Side-chain replacements in a minibinder for ribosomal protein bS6

The binder covers part of the β-sheet face and adjoining loops of small ribosomal subunit protein bS6 from Bacillota, a surface that mixes hydrophobic and charged side chains. It is a helical minibinder of 89 residues, and its first two helices form the interface.

Target sequence: MNKYETMFILKPELEEEAYDTLVERFKGILEGEGAEVTNVNRMGRRKLAYEVKKKFNEGYYVLFNYTGESRATDELERNFRISDDVIRYLFVKEEE

Starting binder: SPEYRRLEREYKKALARLYIALMKKLQGDKELTERVEKVVHRFEKMELSAEQLREQIAKHRDLHRRIEAGADPAEKLEELRRHVEELEQ

Nothing here has been tested at the bench, so the structures and the effects on binding are all computed predictions. Each round modifies the best design so far, called the reference, and is judged against it. Replacements are always in the binder.

Round 1 combines K13T and K24L in helix 1. Lys13 has no lasting target contact, while Lys24 forms a salt bridge with target Glu5 and rests against Leu63. Predicted binding is unchanged, and the reference stays. Leu24 meets target Met43 and Leu63, which may offset losing both the salt bridge and binder Ile20's contact with target Val92.

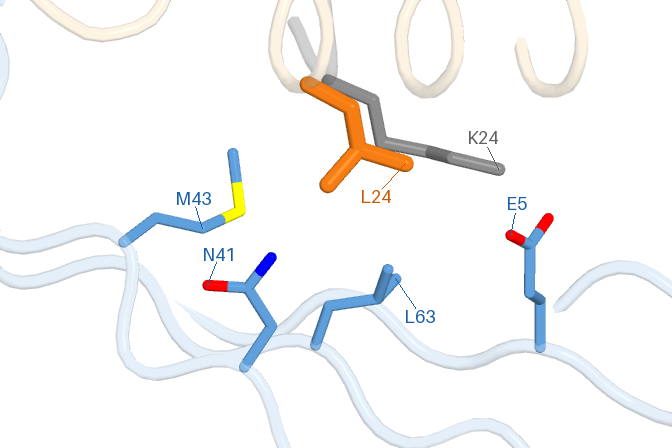
K24L near target Glu5, Met43 and Leu63, with the old side chain gray, the new one orange and target residues blue. Dashes in these pictures mark polar contacts in a single prediction; some don't hold up in repeat predictions, and the text doesn't count them.

Round 2 pairs Y19E with K24R. Tyr19, in helix 1, lies against target Met7, Arg88 and Leu90 and hydrogen-bonds to Arg88; Lys24 touches target Glu5 and Leu63. The calculation disfavors the pair. Glu19 keeps Met7 and forms a salt bridge with Arg88, and Arg24 keeps Glu5. However, their Leu90 and Leu63 contacts vanish, as does binder Met23's contact with target Tyr61, so thinner packing is a plausible cause.

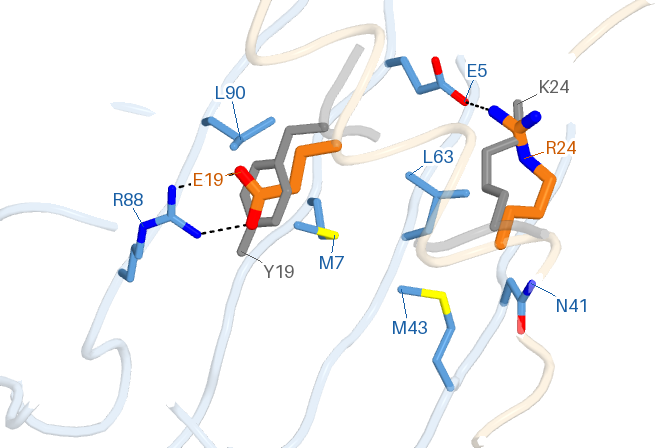
Y19E and K24R with target Glu5, Met7, Leu63, Arg88 and Leu90.

Round 3 replaces the same tyrosine through Y19H and adds T33S in helix 2, where Thr33 leans on target Arg46. Predicted binding is greatly improved, and this becomes the reference. His19 retains target Met7 and Leu90, Ser33 hydrogen-bonds to the backbone of target Lys47, and binder Met23 reaches Arg46. The smaller side chains may let the helices settle better, but neither replacement can be credited alone.

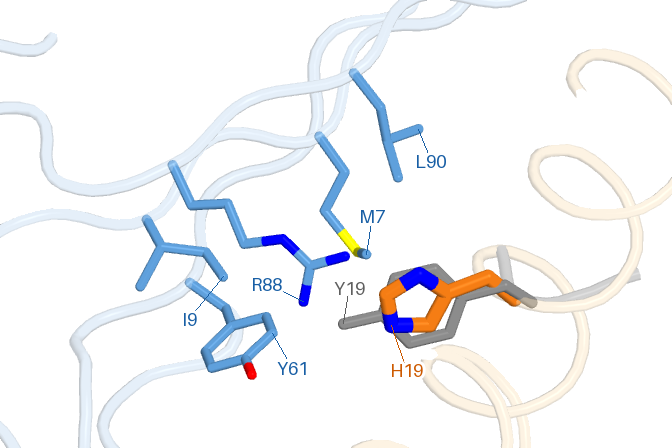
Y19H beside target Met7, Arg88 and Leu90.

Round 4 tries S33T and E37P. Ser33 bonds to the target's Lys47 backbone, while Glu37 touches target Leu48, hydrogen-bonds to Tyr61 and pairs with Arg88. The calculation has no clear preference, so neither is kept. Thr33 bonds to target Arg46, and Pro37 only grazes the surface. New hydrogen bonds from binder Gln27 to target Asn41 and Arg46 may compensate.

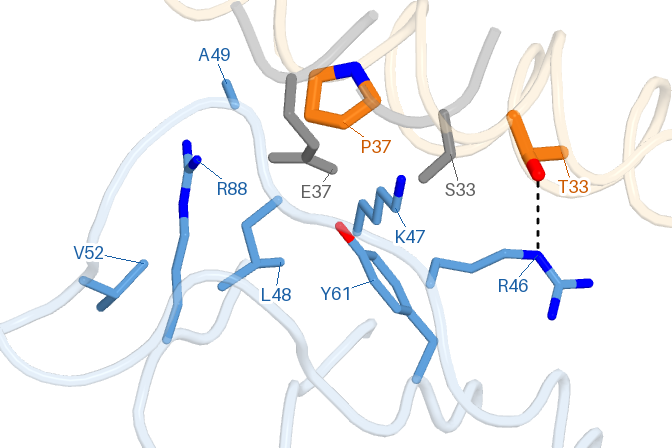
S33T and E37P with target Arg46, Lys47, Tyr61 and Arg88.

Round 5 makes E37F alone, replacing the glutamate that engages target Leu48, Tyr61 and Arg88. This variant is expected to be a weaker binder. Phe37 contacts target Leu48, Ala49 and Arg88 but leaves Tyr61, suggesting that the bulky ring does not repay the lost polar interactions.

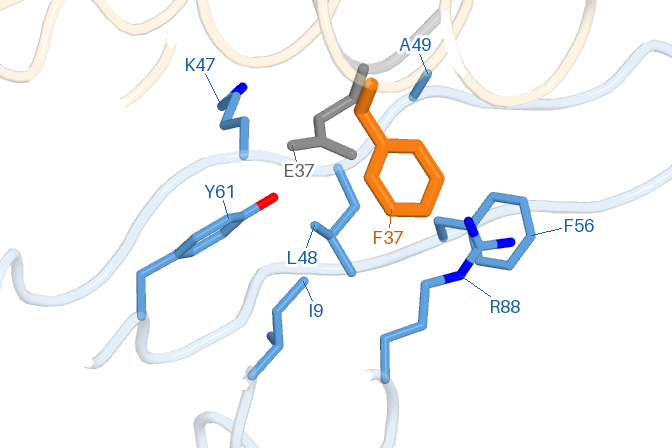
E37F among target Leu48, Ala49, Tyr61 and Arg88.

Round 6 exchanges that same glutamate through E37I. The replacement is predicted to stabilize the complex and is carried forward. Ile37 sits against target Arg46, Leu48 and Tyr61, so a compact hydrophobic group appears to suit this patch. Binder Met23 shifts from target Arg46 to Met43, and binder Gln27 bonds to target Asn41 and Arg46, although those changes also accompany proline without a net gain.

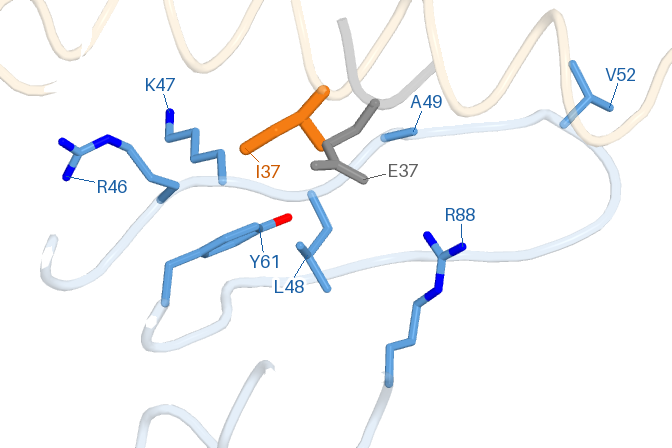
E37I among target Arg46, Leu48 and Tyr61.

Round 7 combines K38A and L80F. Lys38, in helix 2, only brushes target Ala49, and Leu80, in helix 4, has no persistent target contact. Predicted binding is improved, and both join the reference. The new side chains engage the target no more than the old ones. Binder Gln27 gains contact with target Met43, but the interface offers little explanation.

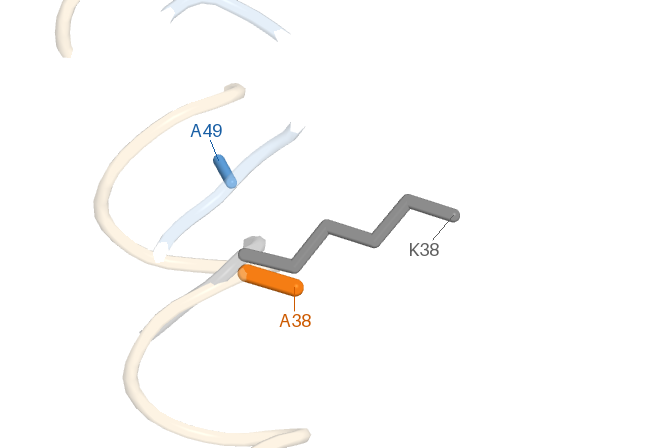
K38A next to target Ala49.

Round 8 makes E34D and H41L in helix 2. Glu34 lies along target Arg46 and Lys47 and bonds to the Lys47 backbone; His41 touches target Ala49. Together they are predicted to destabilize the complex. Asp34 keeps Lys47, but both it and binder Lys30 lose Arg46, while Leu41 moves to target Leu48 and Tyr50. Aspartate's shorter reach may be responsible, though it is not tested alone.

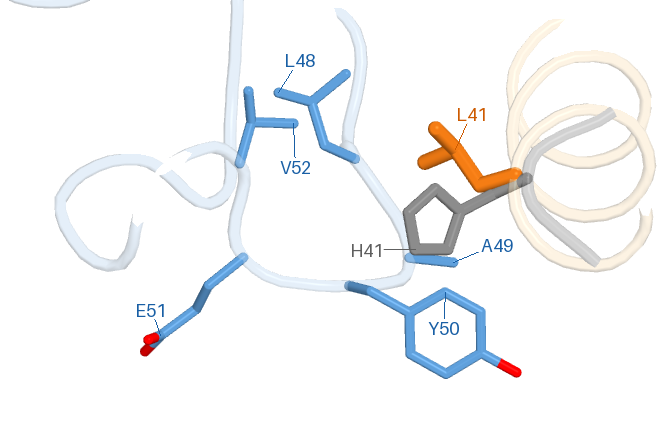
H41L by target Leu48, Ala49 and Tyr50.

Round 9 introduces K30L in helix 2, where the lysine rests against target Arg46. Predicted binding is reduced. Leu30 still touches Arg46, so the contacts do not explain the loss.

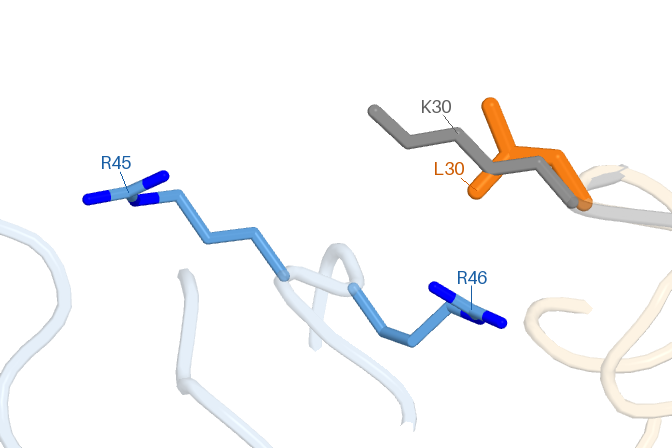
K30L near target Arg45 and Arg46.

Round 10 pairs R17V with H19E in helix 1. Arg17 contacts target Val92, the Lys93 backbone and, through a salt bridge, Glu95; His19 covers target Met7 and Leu90. Predicted binding stays about level, and the reference stands. Val17 keeps only Val92, while Glu19 touches Met7 and pairs with target Arg88. One salt bridge may be standing in for the other.

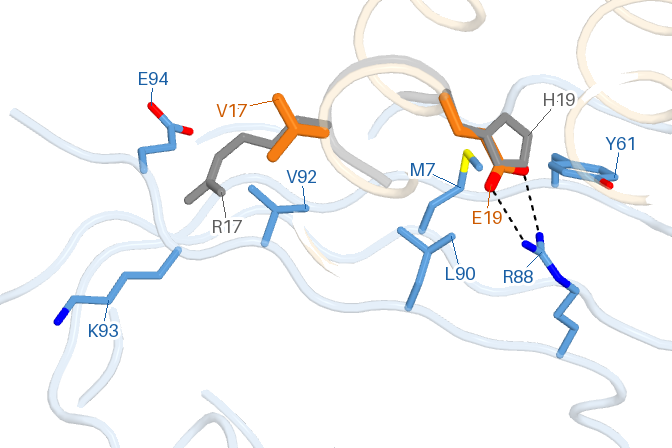
R17V and H19E with target Met7, Arg88, Leu90, Val92 and Lys93.

Round 11 tests K24R alone, at the lysine touching target Glu5 and Leu63. It is neither favored nor disfavored by the calculation and is not kept. Arg24 preserves both contacts, and binder Ile20 also reaches Leu63. Either long, positive side chain seems adequate, which hints that Y19E drives the loss in round 2, albeit in a different background.

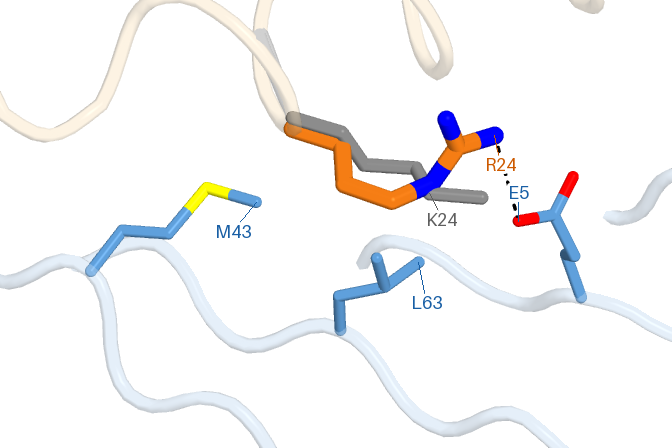
K24R beside target Glu5, Met43 and Leu63.

Round 12 makes K45R at a helix 2 position with no regular target partner. Predicted binding is unchanged, as is the reference. Arg45 finds no partner either, which probably explains the indifference.

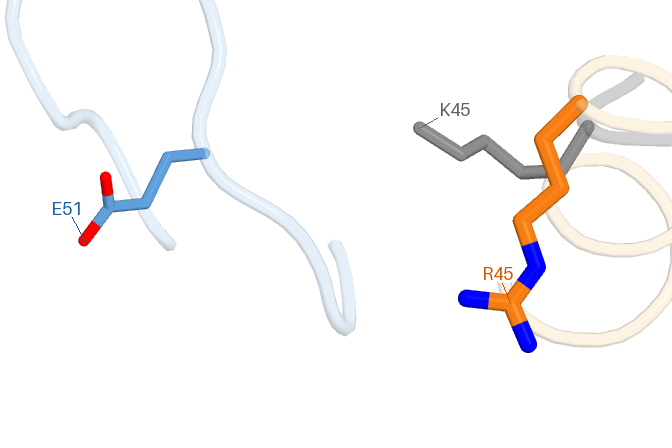
K45R with target Glu51.

Round 13 combines H19Y and H41D, replacing the histidine on target Met7 and Leu90 and the one on target Ala49. The variant is expected to bind about as well as the reference, which stays. Tyr19 keeps both contacts and bonds to target Tyr61; Asp41 touches target Ala49 and Tyr50. This cautions against attributing round 3 to histidine alone.

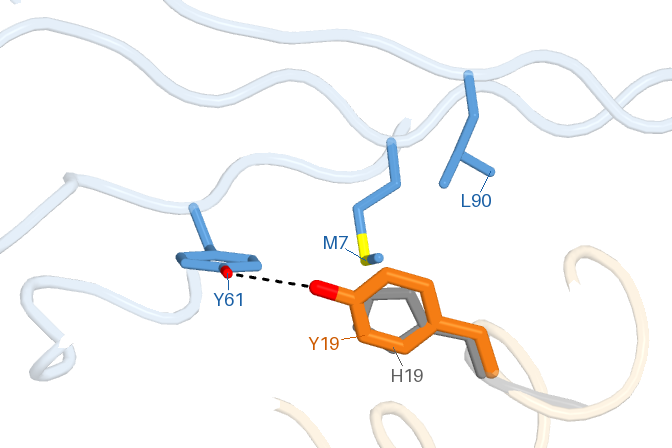
H19Y against target Met7, Tyr61 and Leu90.

Round 14 tries M23I and H41S. Met23, in helix 1, spans target Met7, Met43 and Tyr61, and His41 meets target Ala49. The pair is disfavored by the calculation. Ile23 loses Tyr61 and Ser41 scarcely reaches Ala49, so either could contribute.

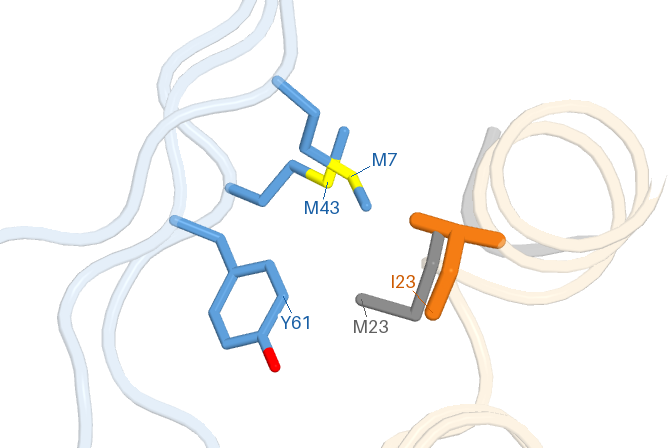
M23I among target Met7, Met43 and Tyr61.

Round 15 makes H41F and K45Q, at the histidine on target Ala49 and the unengaged lysine a turn away. The calculation rates the variant on a par with the reference, and it is set aside. Phe41 spreads over target Leu48, Ala49, Tyr50 and Arg88, binder Ile20 gains target Leu63, and Gln45 stays free. Broader contact evidently need not mean stronger predicted binding.

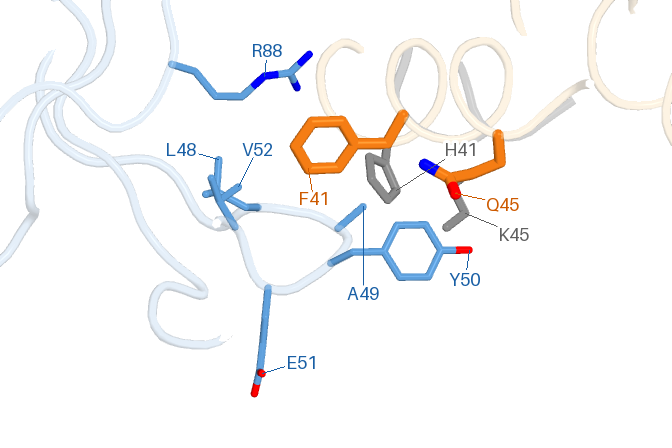
H41F and K45Q with target Leu48, Ala49, Tyr50 and Arg88.

Round 16 isolates M23I, at the methionine bridging target Met7, Met43 and Tyr61. Predicted binding is reduced. Ile23 again holds the two methionines and misses Tyr61, probably because a shorter, branched side chain cannot reach across the patch.

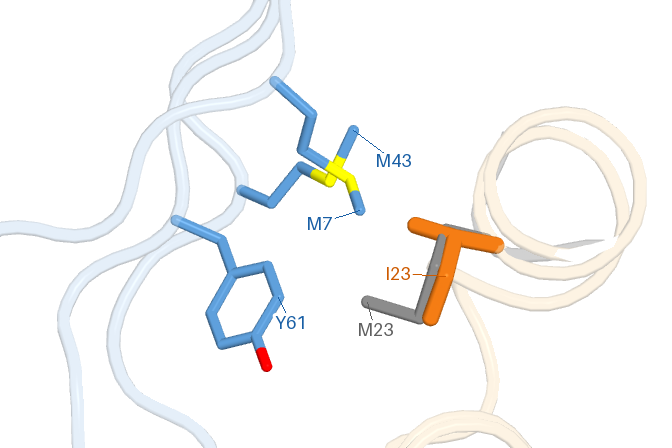
M23I with target Met7, Met43 and Tyr61.

Round 17 applies E34A to the glutamate lying along target Arg46 and Lys47. A weaker binder is expected. Ala34 loses Arg46 and the backbone hydrogen bond, hardly meeting Lys47, and binder His41 leaves target Ala49. Binder Lys30 now has its positive charge close to Arg46, so the glutamate may both anchor the helix and buffer that repulsion.

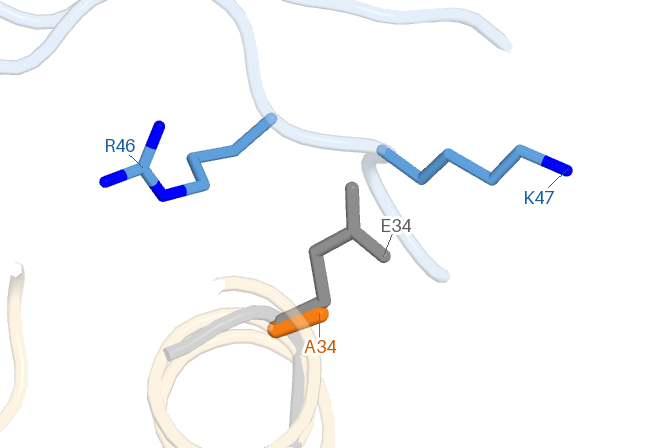
E34A beside target Arg46 and Lys47.

Round 18 combines A50L in helix 3 and K76L in helix 4, neither position having a sustained target contact. Predicted binding is unchanged, and neither is adopted. Both leucines also stay off the target, the likely reason they matter little.

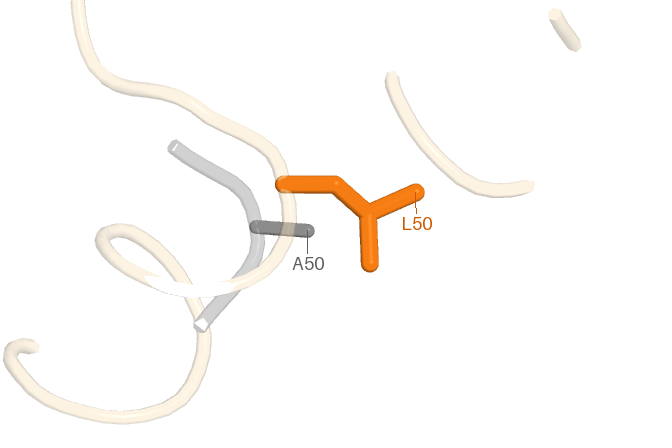
A50L, with no target residue near enough to draw.

The best design overall is the round 7 reference, which carries Y19H, T33S, E37I, K38A and L80F. Its predicted binding is greatly improved over the start, and its interface is modelled with confidence.

Final binder: SPEYRRLEREYKKALARLHIALMKKLQGDKELSERVIAVVHRFEKMELSAEQLREQIAKHRDLHRRIEAGADPAEKLEEFRRHVEELEQ

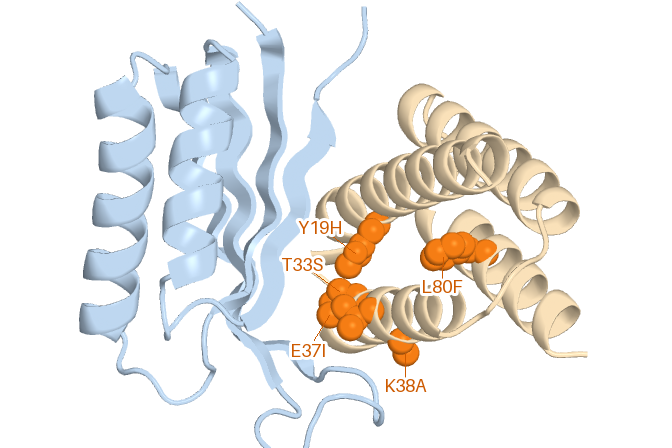
The final complex, with the target pale blue, the binder pale orange and side chains that differ from the start as orange spheres.

The predictions favor a binder that covers the target's Met7, Met43, Tyr61 and Leu90 with well-fitted side chains and places polar partners around them. On helix 1, that means a long, flexible Met23 rather than isoleucine, alongside Ile20, which is never varied. Histidine or tyrosine at 19 maintains contact with target Leu90, whereas glutamate gives mixed results in paired replacements. Lysine or arginine at 24 complements target Glu5, though that salt bridge and the one from binder Arg17 appear negotiable.

On helix 2, the predictions favor compact, hydrophobic Ile37 and a full-length Glu34 beside Lys30, facing the target's Arg46 to Leu48 stretch. Binder Ser33, Ala38 and Phe80, like His19, are supported only as members of pairs, and position 41 seems tolerant without offering a gain. The replacements to avoid are phenylalanine at 37, leucine at 30, isoleucine at 23 and a shortened side chain at 34.